Reshaping a nanobody against a cyclophilin-like fold protein

The starting design was a 124-residue nanobody (VHH) modelled against the strands and loops of a cyclophilin-like fold protein from Gammaproteobacteria. All structures and binding effects described here, however plausible, were computed rather than measured.

Target sequence: MYNIRITIGDRVVSACLEDSAATRDFMAQLPLNLDLEDYSATEKIAYLPHKLATDGAPSGINPEVGDVTYYAPWGNLALFYRDFGYSSGLVRLGRITGGLEHLGYRGSKLVKIERVPGN

Starting design: EVQLVESGGGVVQPGRSLRLSCAASGFTDTNYLLHWVRQAPGKGLEWIGNIMQGGKTNYNPSLKSLVTISRDDSTNTLYLQMNSLRAEDTAIYYCAKAKGFAAGPDDPESFDYWGKGTLVTVSS

Residues are numbered sequentially along each chain, not by an antibody scheme. The binder's CDR3 loop set Phe101 among target Tyr39, Ile45, Tyr47, Trp74 and Asn76, with backbone hydrogen bonds on either side. CDR1 lay along target Glu37, Asp38 and Tyr39, while CDR2 and the binder's framework residue Trp47 leaned on target Trp74. Each trial was built on, and compared with, the best design so far, called the parent.

Trial 1 made Gly100→Leu in CDR3, where the glycine grazed target Tyr39, Glu43 and Phe84. On a quick pass, the mutation seemed to hurt predicted binding, and it was dropped. The variant had no reliable pose, but a bulky leucine may have crowded this part of the loop.

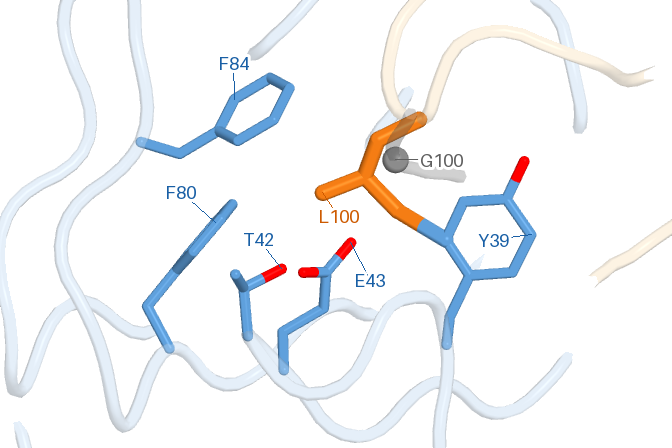
Gly100→Leu, with the old residue in gray, the new in orange and target residues, including Tyr39, Glu43 and Phe84, in blue. Only one of the repeated predictions is pictured each time, with dashes for its possible hydrogen bonds; the description keeps to bonds found in a majority of the models.

Trial 2 made Leu33→Ala in CDR1. The leucine rested against target Tyr39 and hydrogen-bonded to it through its own backbone. I'd call this one a loser for predicted binding. No dependable complex emerged; alanine could still offer the backbone bond, so lost side-chain packing was the likelier cause.

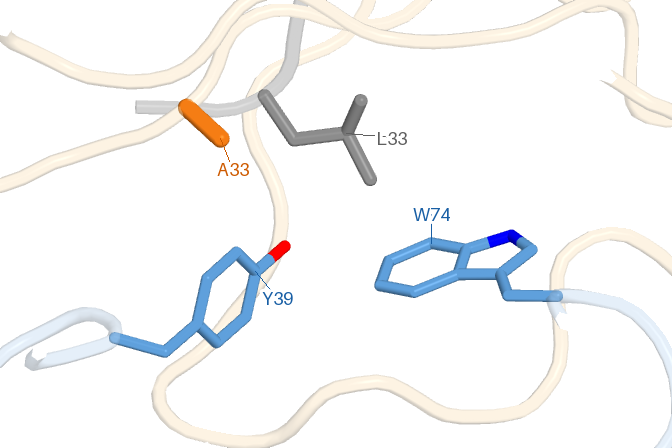
Leu33→Ala beside target Tyr39 and Trp74.

Trial 3, Phe101→Val, replaced the ring nestled in the target's largely aromatic patch, at a position whose backbone bonded to target Glu43 and Trp74. Against the target, it made for a worse predicted binder. Its placement was uncertain, and valine was probably too short to span that patch.

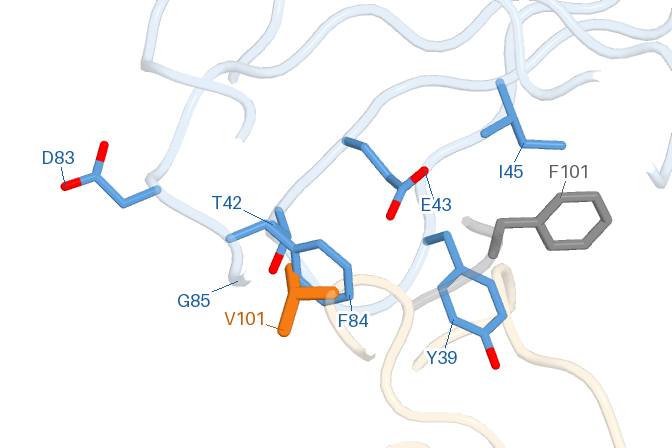
Phe101→Val with target Tyr39, Glu43, Ile45 and Phe84.

Trial 4 combined Asp29→Thr/Leu33→Val/Phe101→Gln. Asp29 in CDR1 formed a salt bridge with target Arg106 while lying near the like-charged target Asp38, and the other two both touched target Tyr39. Modelling suggested that the binder lost affinity. With no trustworthy pose, blame could not be divided, though a polar glutamine seemed ill suited to the aromatic patch.

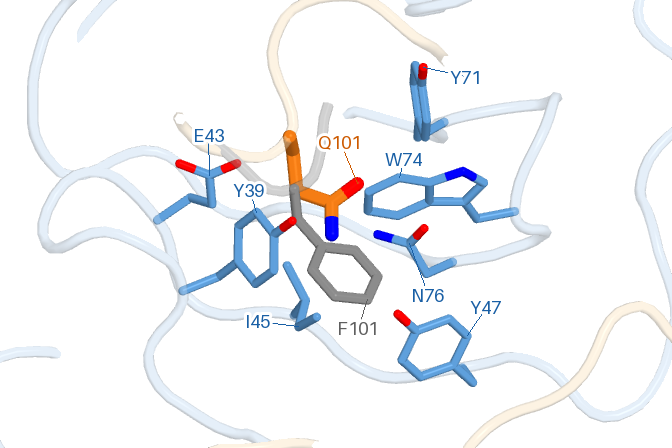
Phe101→Gln among target Tyr39, Ile45, Tyr47 and Trp74.

Trial 5 made Asn58→Phe in CDR2, where the asparagine lay against target Trp74. The variant was expected to bind more weakly than the parent, which remained the starting design. Its contacts could not be established. Phenylalanine may have been too large or too nonpolar here, even beside a tryptophan.

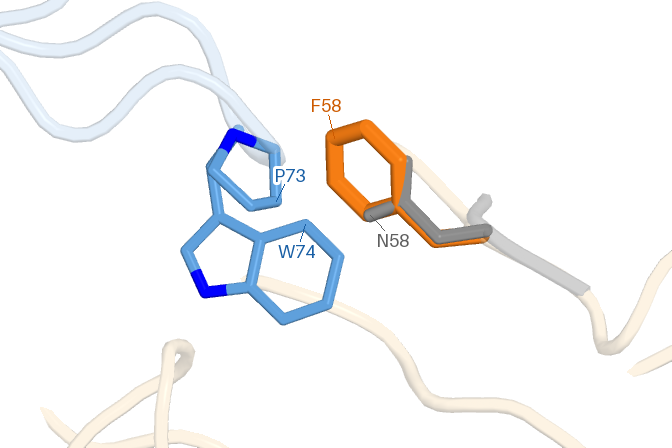
Asn58→Phe next to target Pro73 and Trp74.

Trial 6 made Ser110→Asn at a CDR3 position with no consistent target contact. The outcome was a predicted gain in binding, and the variant became the parent. The asparagine had no lasting target partner either, so the contacts did not explain the gain.

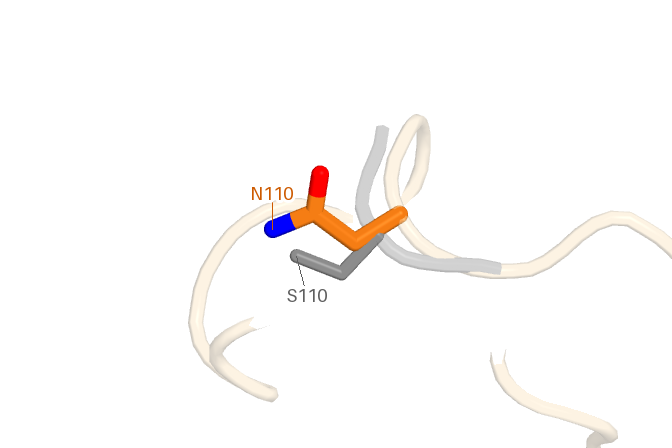
Ser110→Asn, with no target residue near enough to be drawn.

Trial 7, Asp29→Met, replaced the acid lying near target Arg106 and Asp38. At a glance, it seemed to hurt predicted binding badly. No convincing pose was found. The salt bridge was probably worth more than any relief from the neighbouring negative charge.

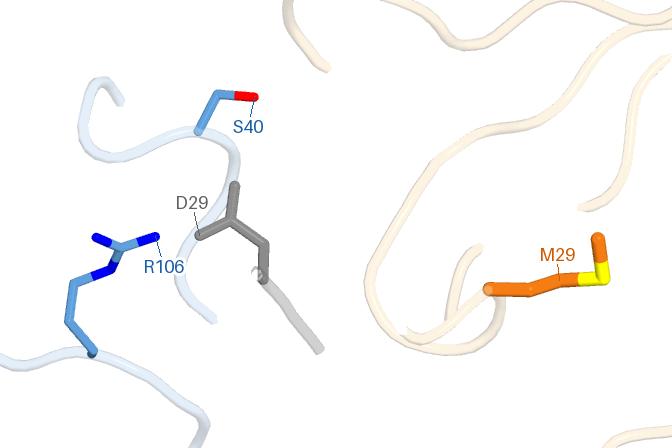
Asp29→Met near target Ser40 and Arg106.

Trial 8 made Lys99→Leu/Gly100→Ser/Phe101→Ile. Lys99 touched target Phe84 and bonded through its backbone to target Ser40, just ahead of the lightly engaged glycine and the ring in the aromatic patch. I'd call this set a heavy loser for predicted binding. It gave no settled complex. Removing the ring was a reasonable suspect given trial 3, but the three effects were not separated.

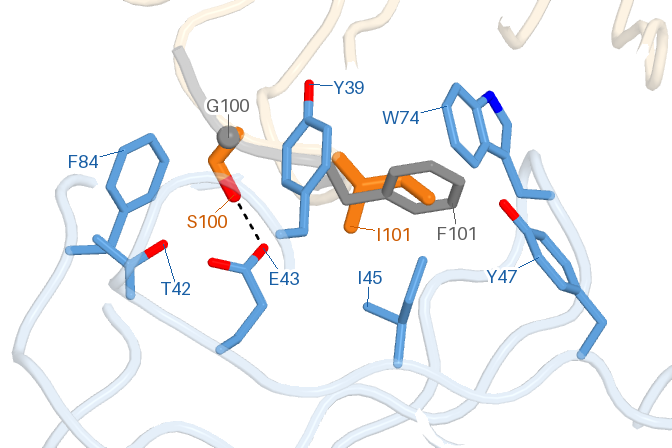
Gly100→Ser/Phe101→Ile with target Tyr39, Glu43, Trp74 and Phe84.

Trial 9, His35→Phe/Met52→Val/Lys97→Tyr, altered every CDR. His35 touched target Trp74, Met52 spanned target Tyr47 and Trp74, and Lys97 hydrogen-bonded to target Ser40. Together the mutations made for a far worse predicted binder, with no well-defined pose. Disturbed packing, a lost hydrogen bond or both could have been responsible.

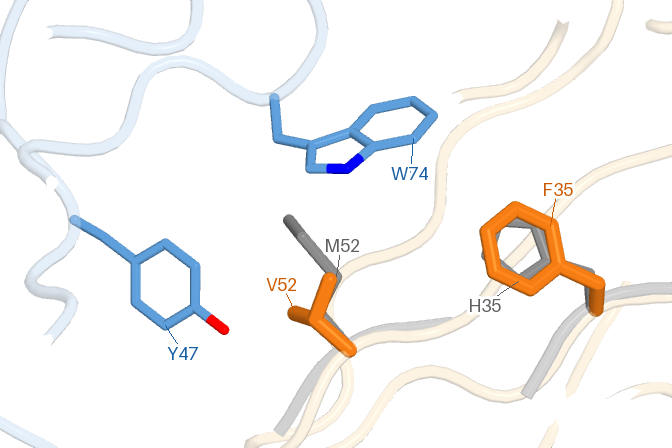
His35→Phe/Met52→Val beside target Tyr47 and Trp74.

Trial 10 made Gly54→Ile in CDR2, where the glycine had no regular contact with the target. Modelling suggested a large gain in affinity, and Ile54 joined Asn110 in the parent. The isoleucine lay against target Tyr47, and elsewhere binder Ala102 now reached target Leu90. A branched hydrocarbon suits a tyrosine ring, so it likely extended the hydrophobic interface from a position that had been idle.

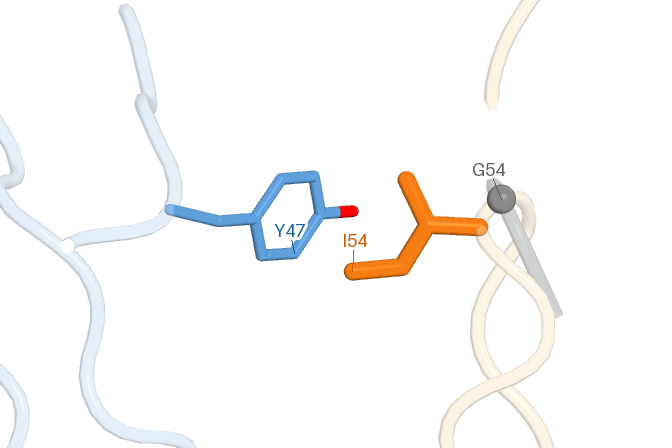
Gly54→Ile next to target Tyr47.

Trial 11 made Tyr32→Trp in CDR1, where the tyrosine only brushed target Tyr39. The variant was expected to bind far more weakly than the parent and could not be placed reliably. So light a contact hardly explained the loss, though the larger ring might have distorted CDR1.

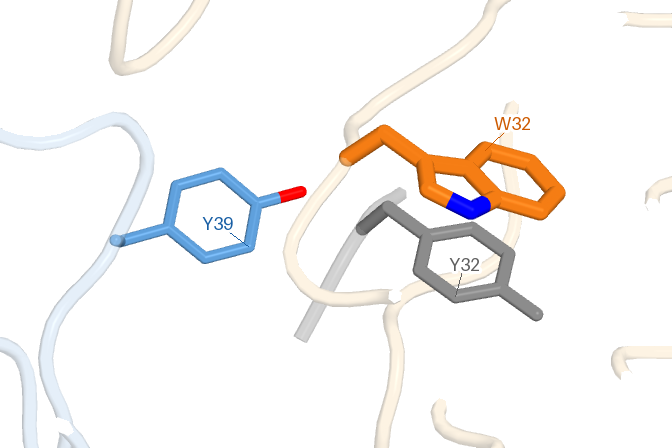
Tyr32→Trp near target Tyr39.

Trial 12, Lys97→Glu, reversed the charge of the CDR3 side chain bonded to target Ser40. The outcome was a large loss of predicted binding, with no clear bound arrangement. Lysine's amine donates hydrogen bonds whereas a carboxylate accepts them, and this site may have needed a donor on a long, flexible arm.

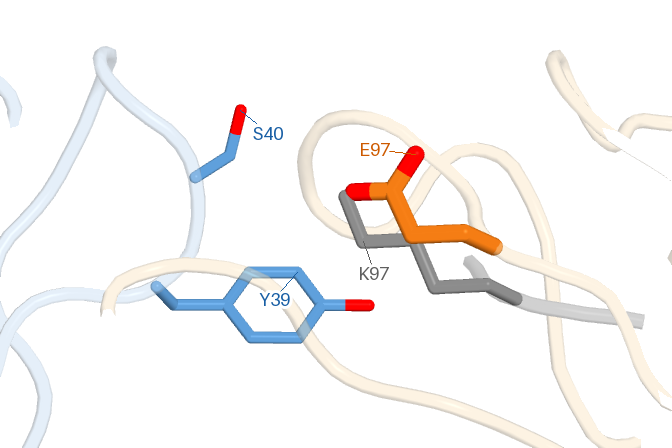
Lys97→Glu with target Tyr39 and Ser40.

Trial 13 made Asn50→Lys in CDR2, where the asparagine skimmed target Trp74. On a quick reading, the mutation seemed to hurt predicted binding severely. New contacts were unresolved, but a long, charged side chain probably fitted poorly among the residues gathered around that tryptophan.

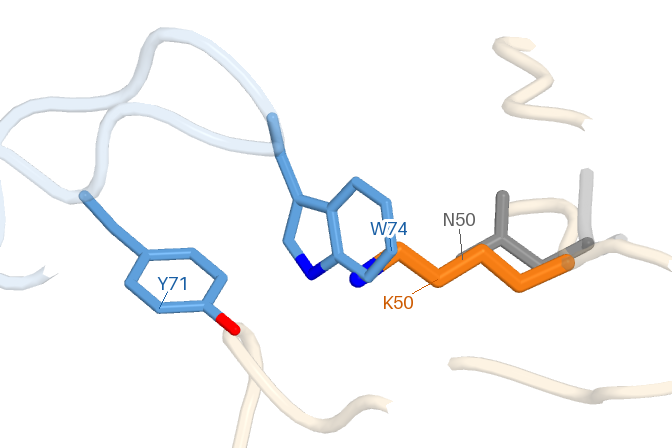
Asn50→Lys near target Tyr71 and Trp74.

Trial 14 combined Asp29→Glu/Leu33→Lys/Ala102→Val. In the parent, Asp29 paired with target Arg106 and Leu33 touched target Tyr39 and Trp74. Ala102 sat against target Tyr71 and Leu90, its backbone bonded to target Ser87. I'd call the combination a loser by a wide predicted margin. No credible pose showed why, although it put a charge into hydrophobic packing and added bulk at the other two sites.

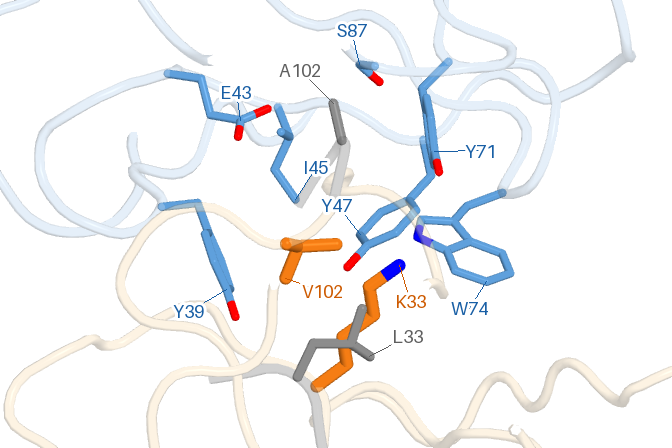
Leu33→Lys/Ala102→Val with target Tyr39, Tyr71, Trp74 and Ser87.

Trial 15, Lys97→Leu, swapped the partner of target Ser40 for a hydrocarbon. Against the target, it made for a much worse predicted binder, without a dependable pose. Since acidic and nonpolar replacements had each fared badly alone, the lysine's amine probably mattered, for its hydrogen bond or its charge.

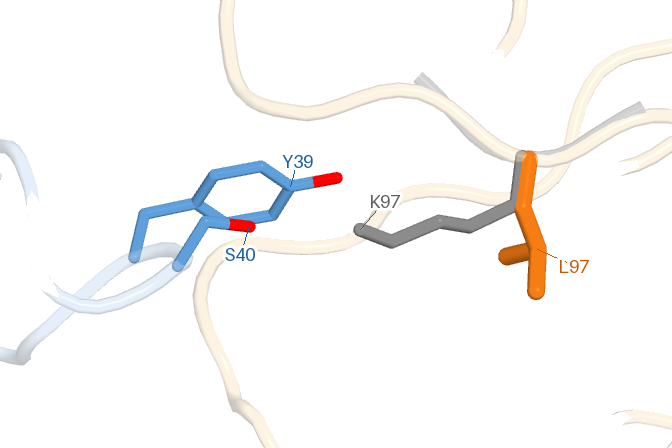
Lys97→Leu beside target Tyr39 and Ser40.

Trial 16 made Asp29→Gln/Leu33→Phe/Ile54→Thr. These positions supplied, in order, the salt bridge to target Arg106, packing against target Tyr39 and Trp74, and contact with target Tyr47. Modelling suggested a steep loss of affinity and left the pose undetermined. Lost charge, extra bulk and a smaller hydrophobic surface could each have contributed.

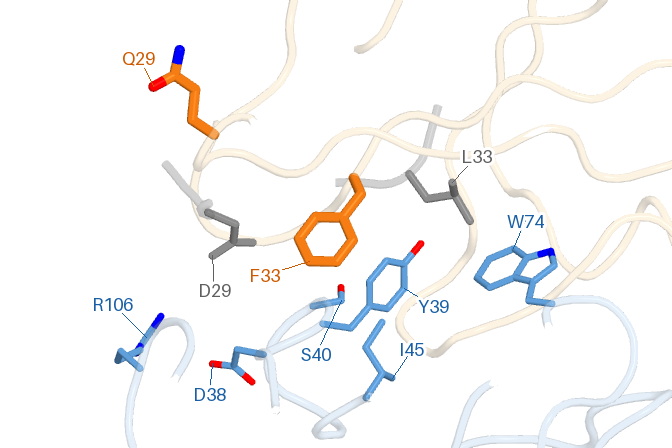
Asp29→Gln/Leu33→Phe with target Asp38, Tyr39, Trp74 and Arg106.

Trial 17 made Asn58→His/Lys99→Gly/Gly100→Ser. Asn58 leaned on target Trp74, the Lys99 backbone bonded to target Ser40, and Gly100 lightly met target Tyr39, Glu43 and Phe84. The variant was expected to bind more strongly than the parent, and all three mutations were kept.

His58 preserved the contact with target Trp74, while Gly99 gave up the backbone bond and only grazed the target. Ser100 hydrogen-bonded to target Glu43 and rested against target Phe84. Further along, binder Ala102 gained a backbone bond to target Tyr71, and binder Asp107 met target Ser87 and bonded to the backbone of target Ser88, although binder Ala103 lost contact with target Phe84. Perhaps moving the flexible glycine back one position let the loop resettle. No single mutation could take the credit, and the same serine had been in the losing set of trial 8.

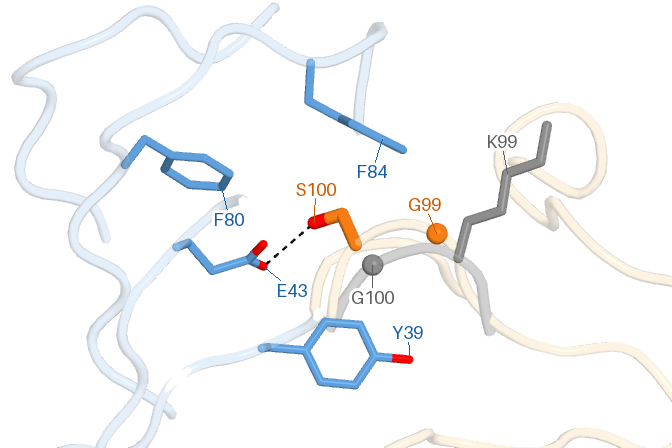
Lys99→Gly/Gly100→Ser near target Tyr39, Glu43, Phe80 and Phe84.

The best design overall carried Gly54→Ile/Asn58→His/Lys99→Gly/Gly100→Ser/Ser110→Asn. It was predicted to bind far better than the start, with a confidently modelled interface. In this complex binder Asn110 did reach the target, touching its Phe84 and bonding to the backbone of its Tyr86.

Final design: EVQLVESGGGVVQPGRSLRLSCAASGFTDTNYLLHWVRQAPGKGLEWIGNIMQIGKTHYNPSLKSLVTISRDDSTNTLYLQMNSLRAEDTAIYYCAKAGSFAAGPDDPENFDYWGKGTLVTVSS

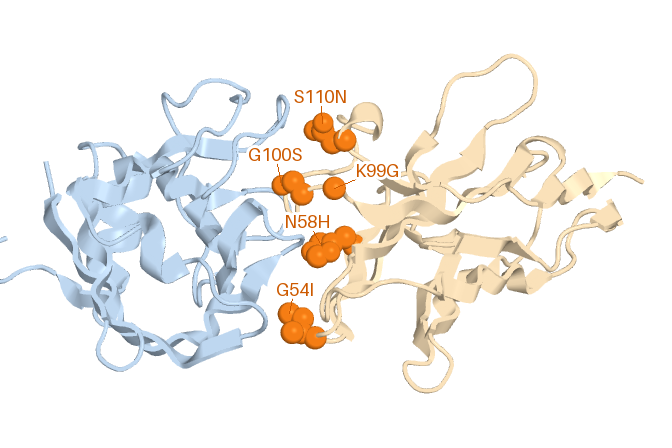
The whole final complex, with the target in pale blue, the binder in pale orange and side chains that differ from the start as orange spheres.

The predictions favored a binder that covered the target's Tyr39, Tyr47 and Trp74 with well-fitted hydrophobic groups: an aromatic ring at binder position 101, leucine at 33 and a branched hydrocarbon at 54. Binder His35, Trp47 and Met52 completed that packing, though none was tested alone. Around this core, they favored binder Asp29 facing target Arg106 and binder Lys97 facing target Ser40. Histidine at 58, glycine at 99 and serine at 100 were favored as a set, with the serine engaging target Glu43.

The predictions disfavored shrinking binder Phe101 or Leu33, removing the charge at 29 or 97, and introducing tryptophan at 32, lysine at 50, phenylalanine at 58 or leucine at 100. A light contact did not imply spare room, and the largest predicted step came from keeping the existing anchors while adding packing against target Tyr47.